# Substitutions in a minibinder against an SRPBCC family protein

The target was an SRPBCC family protein, or possibly one domain of it.

Target sequence: MPRVERKIEIDAARGNVFEILDDTHMGPKWNLAATEVNEISEGKFAVKSTVGDFTTIRTETIENEKISLKIEGGIFTSMGYILTPKGDKVEATIWGEFDDEKNEKLLLKAGEILLESLKRYAEFLEVGGNPEDFNKKQITVAP

Starting 65-residue minibinder: SEFTSEEYDAMMKELREVAKNLPGETPEEAAKRVVEKYGSKSSETYSFLLDVAIIFLFIFKLEEQ

A model of the two together, with the target as the first chain:
């Protein structure tokens, strides 16, 4: 099965980054692809997105370390995040599996965008930002 | 200068229209053309916007098939 992987360094506590990822209802606040999420059943969510509607199913959760998802109706068939301590920071790894090898370049970029979206929100919160003040569409990327 | 949410929504609307007809351009070239309209951003912000535009343009193009 084709697979992509990307990594980013986030200047935030690993547990705080994990809490952002673990709370699927928080996704529309930070994830540029997600517009709305609705829980269908425990661990299963209907996601409305700018890239089409899909369903996510939580398949693995390791506290502060790992979240894995099965995806129905999306270009990814599965994906997940792995959080690795890096001194005072955390390395977030996104991985994704998909069917059509022709989508590899596209999905590498999607992974980078998802990681940058996570980083922006996690670092905003880490310095005391109020979630109500965060606008994911106001794009600013630190050097 | 920062990229605003109004600019984001305008960019997305334009990308949907461009996806319907890409004569003589690759999706990457078309995405660059669209993003360049949004002026002088930092190189990091511009690069991120370009990647966002490329992804959405490819996806919108897939939906047209």
């Amino acid at each position: 099965m084709p697979r992509v992987e990307r990594k980013i360094e986030i200047d935030a506590a690993r547990g705080n980054v994990f809490e952002i990822l673990d709370d699927t209802h928080m996704g529309p606040k930070w994830n540029l692809a997600a517009t709305e999420v609705n829980e269908i059943s425990e661990g299963k969510f209907a996601v409305k997105s700018t890239v089409g509607d899909f369903t996510t199913i939580r398949t693995e959760t390791i506290e502060n370390e790992k979240i894995s998802l099965k995806i129905e109706g999306g270009i990814f068939t599965s994906m997940g995040y792995i959080l690795t301590p890096k001194g005072d920071k955390v390395e977030a790894t996104i991985w994704g599996e998909f069917d059509d090898e022709k989508n590899e370049k596209l999905l590498l970029k999607a992974g980078e965008i998802l990681l940058e979206s996570l980083k922006r929100y996690a670092e905003f919160l880490e310095v005391g930002g109020n979630p109500e003040d965060f606008n994911k569409k106001q794009i600013t990327v630190a050097p | 200068s920062e990229f605003t949410s109004e600019e984001y929504d305008a960019m997305m609307k334009e990308l949907r229209e461009v996806a319907k007809n890409l004569p003589g351009e690759t999706p990457e070239e078309a995405a660059k053309r669209v993003v360049e309209k949004y002026g002088s951003k930092s190189s990091e912000t511009y690069s991120f916007l370009l990647d966002v535009a490329i992804i959405f343009l490819f996806i919108f193009k897939l939906e047209e098939q």

The site on the target comprised a helix bearing L106, K109, A110 and I113, loops bearing L32, T50, V51 and I75, and the C-terminal tail from K137 to P143. The binder's helix 3 lay across all three parts, while its N-terminal loop and helix 1 mainly met the tail. All structures and changes in binding were computed, not measured.

## 1. D51M

Following D51M, the target was predicted to be bound far worse than by the starting design, which remained the incumbent. In helix 3, D51 had formed a salt bridge with target K109 and rested against I113, despite the nearby negative charge of target E112. The variant could not be placed reliably, but the result suggested that the bridge outweighed that repulsion.

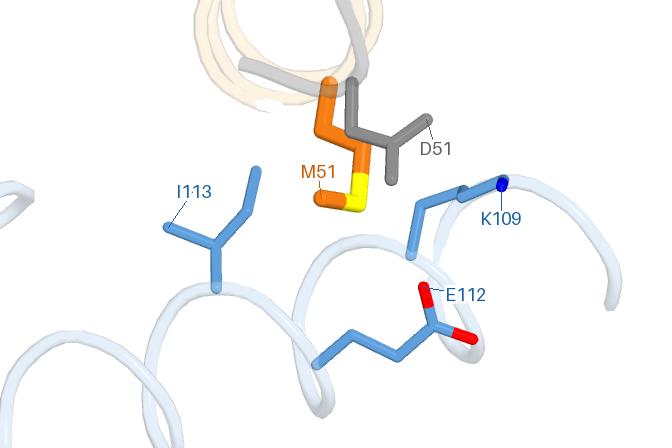
D51M beside target K109, E112 and I113, with the old side chain gray, the new one orange and target residues blue. Each close-up shows one of several predicted models, with close polar atoms joined by dashes; the discussion ignores those that don't recur across predictions.

## 2. L49Y

As far as predicted binding went, L49Y was detrimental, and it was dropped. L49, in helix 3, had leaned on target I139. The larger tyrosine may have fitted poorly against the tail, though no trustworthy pose emerged to show this.

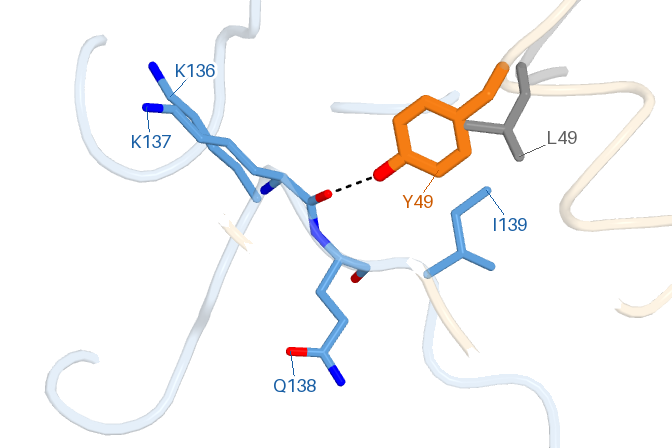
L49Y with target K136, K137, Q138 and I139.

## 3. Y8K

The bottom line on Y8K was much poorer predicted binding, so tyrosine stayed. From helix 1, its ring had lain against target L32 and K137. The variant's placement was uncertain; lysine presumably gave up that broad packing surface and brought a positive charge near target K137.

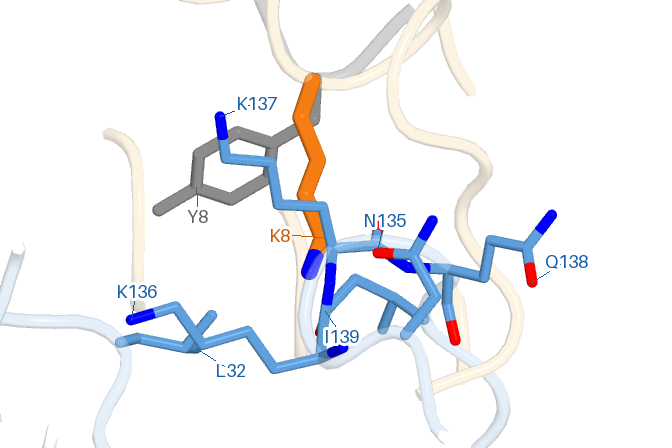
Y8K laid onto the earlier design's pose, with target L32 and N135 through I139.

## 4. F3I

Against the incumbent, F3I was predicted to leave binding about unchanged, and it was not adopted. Either residue in this N-terminal loop touched target I139 and shared a backbone-to-backbone hydrogen bond with it, while binder E2 rearranged its bonds to the tail. Backbone pairing needs no aromatic ring, which may explain the tolerance.

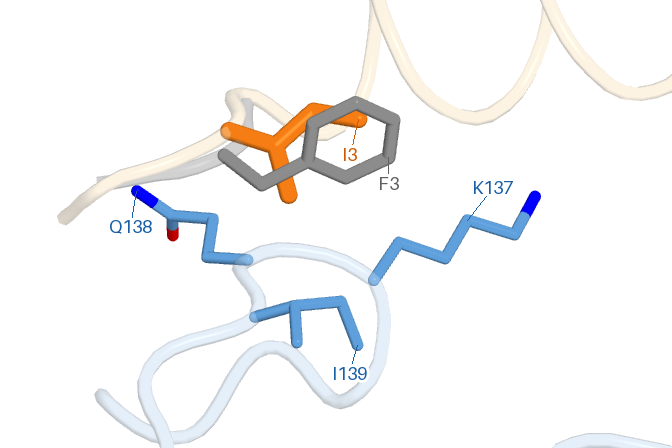
F3I beside target K137, Q138 and I139.

## 5. F48Y and I59W

With F48Y and I59W, both in helix 3, the complex was expected to form about as readily, and the incumbent stood. Y48 preserved the phenylalanine's contacts with target L32, I113, E116, I139 and V141 and added a hydrogen bond to S117. W59 still met target V51 and I75 but also reached L106 and L107. These additional contacts brought no evident net benefit.

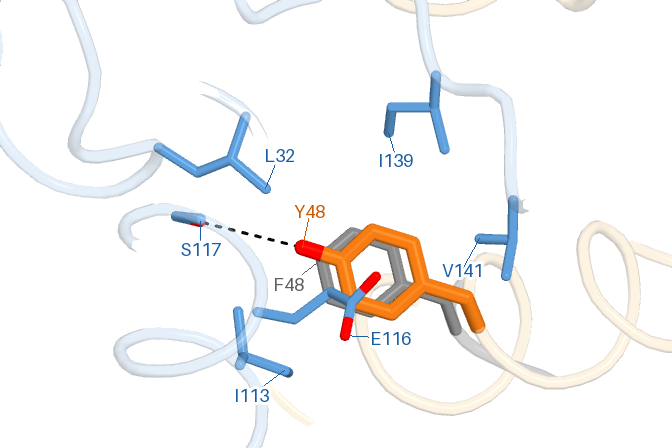
F48Y among target L32, I113, E116, S117, I139 and V141.

## 6. I54E

Following I54E, the target was predicted to be bound better, and this variant became the incumbent. I54, in helix 3, had simply rested on target K109. Glutamate maintained that contact and added a salt bridge to the lysine, although binder I59 lost touch with target I75. A second acidic partner for target K109, alongside binder D51, plausibly explained the gain.

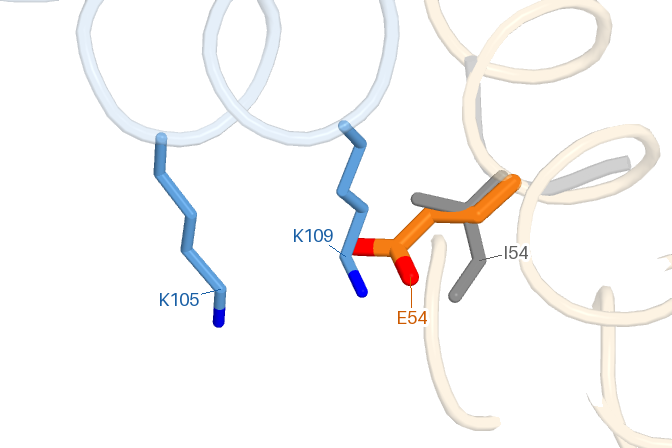
I54E with target K105 and K109.

## 7. S5W

For modelled binding, S5W was strongly detrimental, and it was discarded. The small S5 in helix 1 had sat against target K137. No dependable pose was found with tryptophan, so crowding of the tail by its bulky ring remained only a possible explanation.

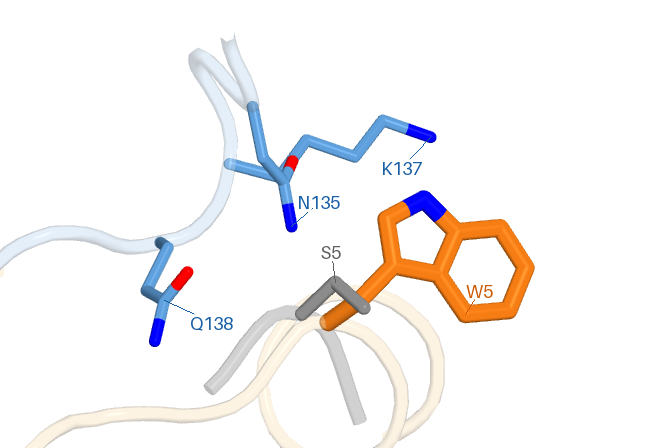
S5W near target N135, K137 and Q138.

## 8. Y8R and F56M

The bottom line on Y8R with F56M was far poorer computed binding, and neither was kept. Y8 had contacted target L32, K137 and I139, while F56 in helix 3 had covered target T50 and V51. The variant had no reliable placement. Its loss echoed Y8K, another positive charge introduced near target K137, but could not be assigned to either substitution alone.

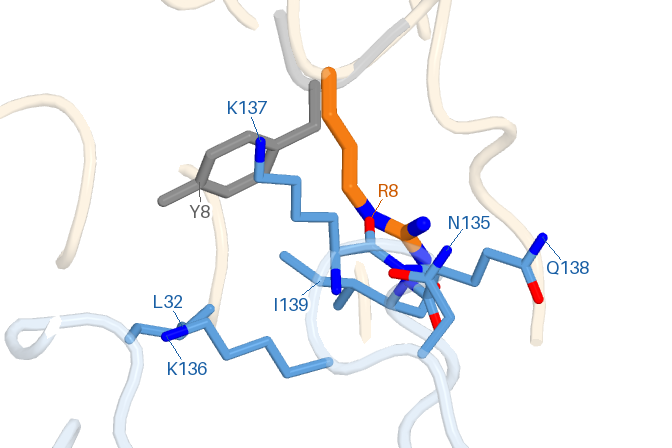
Y8R laid onto the earlier design's pose, with target L32 and N135 through I139.

## 9. A10K and E44Q

Against the incumbent, A10K with E44Q was predicted to make a poorer binder, and both were dropped. Position 10 in helix 1 had no lasting target contact with either side chain. In helix 3, E44 had lain against target V141 and P143, whereas Q44 only grazed V141 and A142; binder T45 also lost target I139. A looser hold on the tail seemed plausible, though both substitutions also made the binder's net charge more positive.

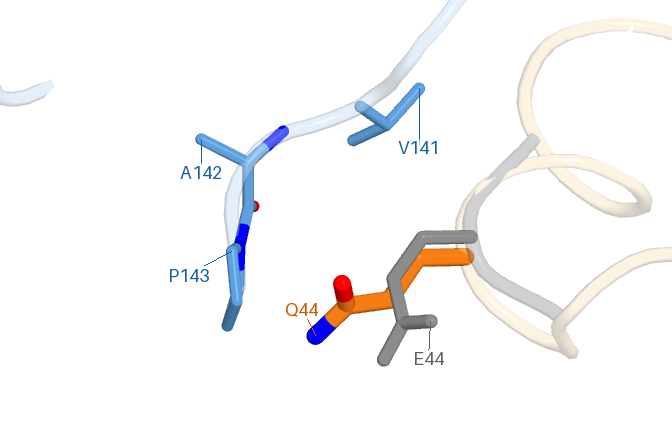
E44Q beside target V141, A142 and P143.

## 10. L49Y

Upon L49Y, now in the design carrying E54, the complex was predicted to form less readily, and leucine again stayed. Y49 retained contact with target I139 and hydrogen-bonded to the K137 backbone. However, binder F3 and Y8 lost their packing against target I139, and binder E44 lost target P143. The larger ring appeared to gain its bond at its neighbours' expense.

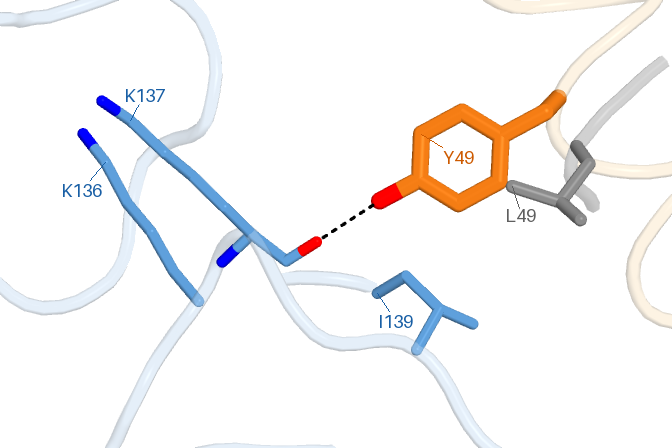
L49Y with target K136, K137 and I139.

## 11. F48L

As far as computed binding went, F48L was detrimental, so phenylalanine was retained. Its ring had spanned target L32, I113, E116, I139 and V141, linking loop, helix and tail. Leucine reached only L32 and E116, apparently too small to bridge the site. New tail contacts from binder S1 and E2 did not make up the difference.

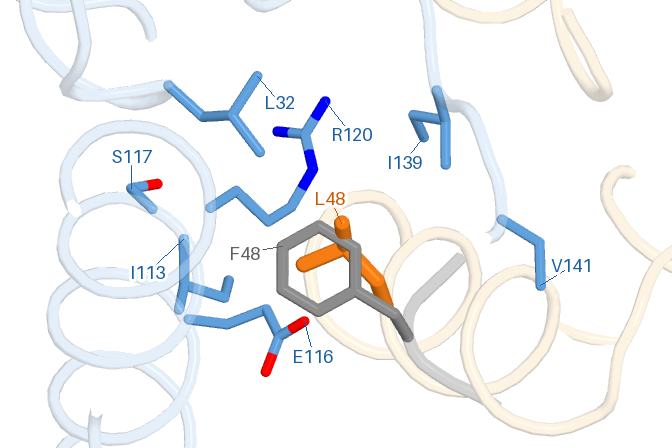
F48L among target L32, I113, E116, S117, R120, I139 and V141.

## 12. I55V

The bottom line on I55V was greatly improved predicted binding, making this variant the incumbent. In helix 3, valine met the same target residues as isoleucine had: L106, K109, A110 and I113. Binder I59 regained target I75, and binder E2 gained a backbone hydrogen bond to target T140. The shorter side chain may have let the helices settle together more comfortably, but the contacts did not explain so large a gain.

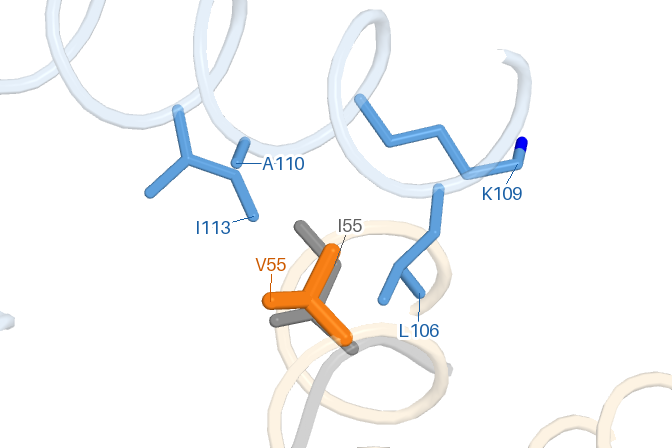
I55V against target L106, K109, A110 and I113.

## 13. D9L

Against the incumbent, D9L was predicted to leave a much poorer binder, and it was rejected. In helix 1, D9 had formed a salt bridge with target K137. Leucine could only rest against that lysine, and binder E2 traded a hydrogen bond to target T140 for one to Q138. The missing charge pair was the likely cost.

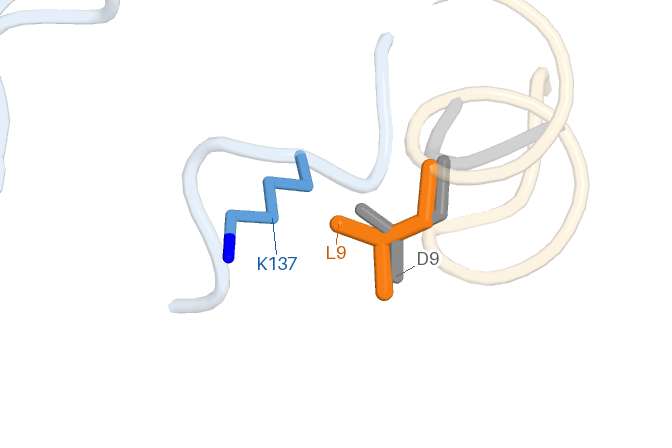
D9L beside target K137.

## 14. G24E and S42N

With the loop substitutions G24E and S42N, the complex was expected to form about as readily, and neither was carried forward. Position 24 made no persistent target contact before or after. S42 had only brushed target V141, whereas N42 hydrogen-bonded to its backbone. Helix 3 gained contacts while binder E2 and Y8 lost some with the tail, so the changes may have cancelled.

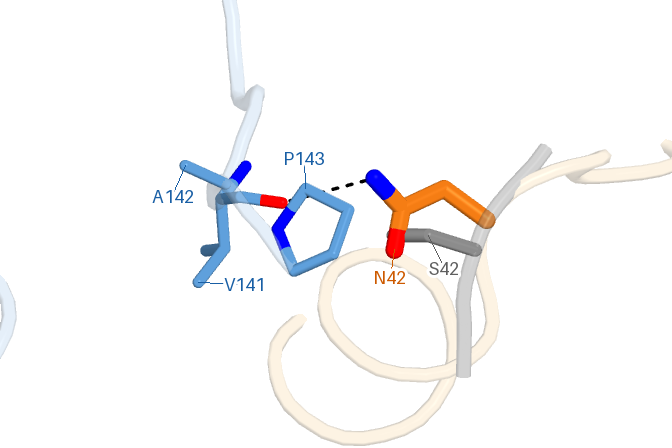
S42N near target V141, A142 and P143.

## 15. Y8F and G24E

Following Y8F and G24E, the target was predicted to be bound worse, leaving the incumbent in place. F8 held target L32 and K137 but lost I139, and E24 again had no stable partner. The binder's N-terminal contacts shifted, and its E44 lost target P143. Weaker tail packing might have been responsible, but neither substitution was tested alone.

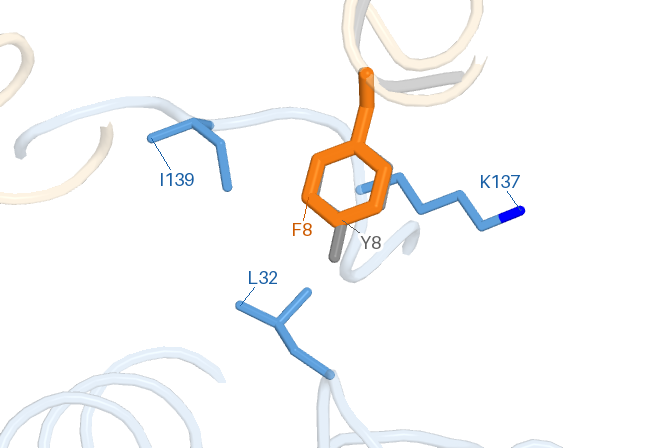
Y8F with target L32, K137 and I139.

## 16. Y8F and F60L

For predicted binding, Y8F with F60L was beneficial, and both entered the incumbent. Here F8 preserved the tyrosine's contacts with target L32, K137 and I139. In helix 3, L60 met target V51 where F60 had met T50; binder F56 left target T50 and gained L32 and A33, and binder E54 reached target L106. The contrast with variant 15 suggested that F60L helped through this hydrophobic repacking, although its effect was never isolated.

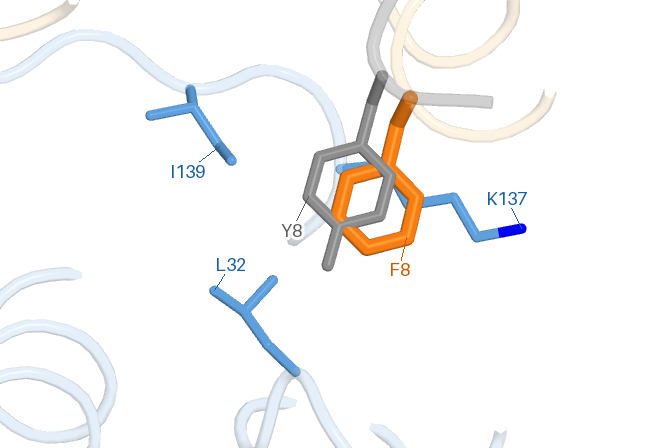
Y8F beside target L32, K137 and I139.

## The resulting design

The best design was variant 16, carrying Y8F, I54E, I55V and F60L. It was predicted to bind far better than the start, with a confidently modelled interface.

Final sequence: SEFTSEEFDAMMKELREVAKNLPGETPEEAAKRVVEKYGSKSSETYSFLLDVAEVFLFILKLEEQ

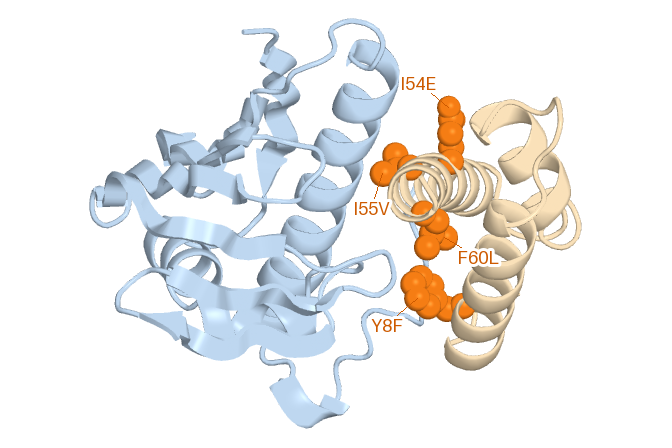
The whole final complex, with the target pale blue, the binder pale orange and side chains that differ from the start as orange spheres.

## What this target wants from a binder

The predictions favored a hydrophobic helix 3 face flanked by acidic partners for the target's lysines: binder D51 and E54 for K109, and binder D9 for K137. Within that face they preferred an aromatic ring at position 48, spanning target L32, I113 and I139, and a compact valine at 55 against the target helix. Binder F56, I59 and L60 covered the region around target V51, though their separate contributions remained unresolved.

Along the tail, the favored designs surrounded target I139 with backbone pairing from binder position 3, an aromatic ring at 8 and leucine at 49. The predictions argued against hydrophobic replacements for binder D9 or D51, positive charge at 8, leucine at 48, and bulky rings at 5 or 49. An added hydrogen bond did not by itself signal better predicted binding, particularly when existing packing against the tail was lost.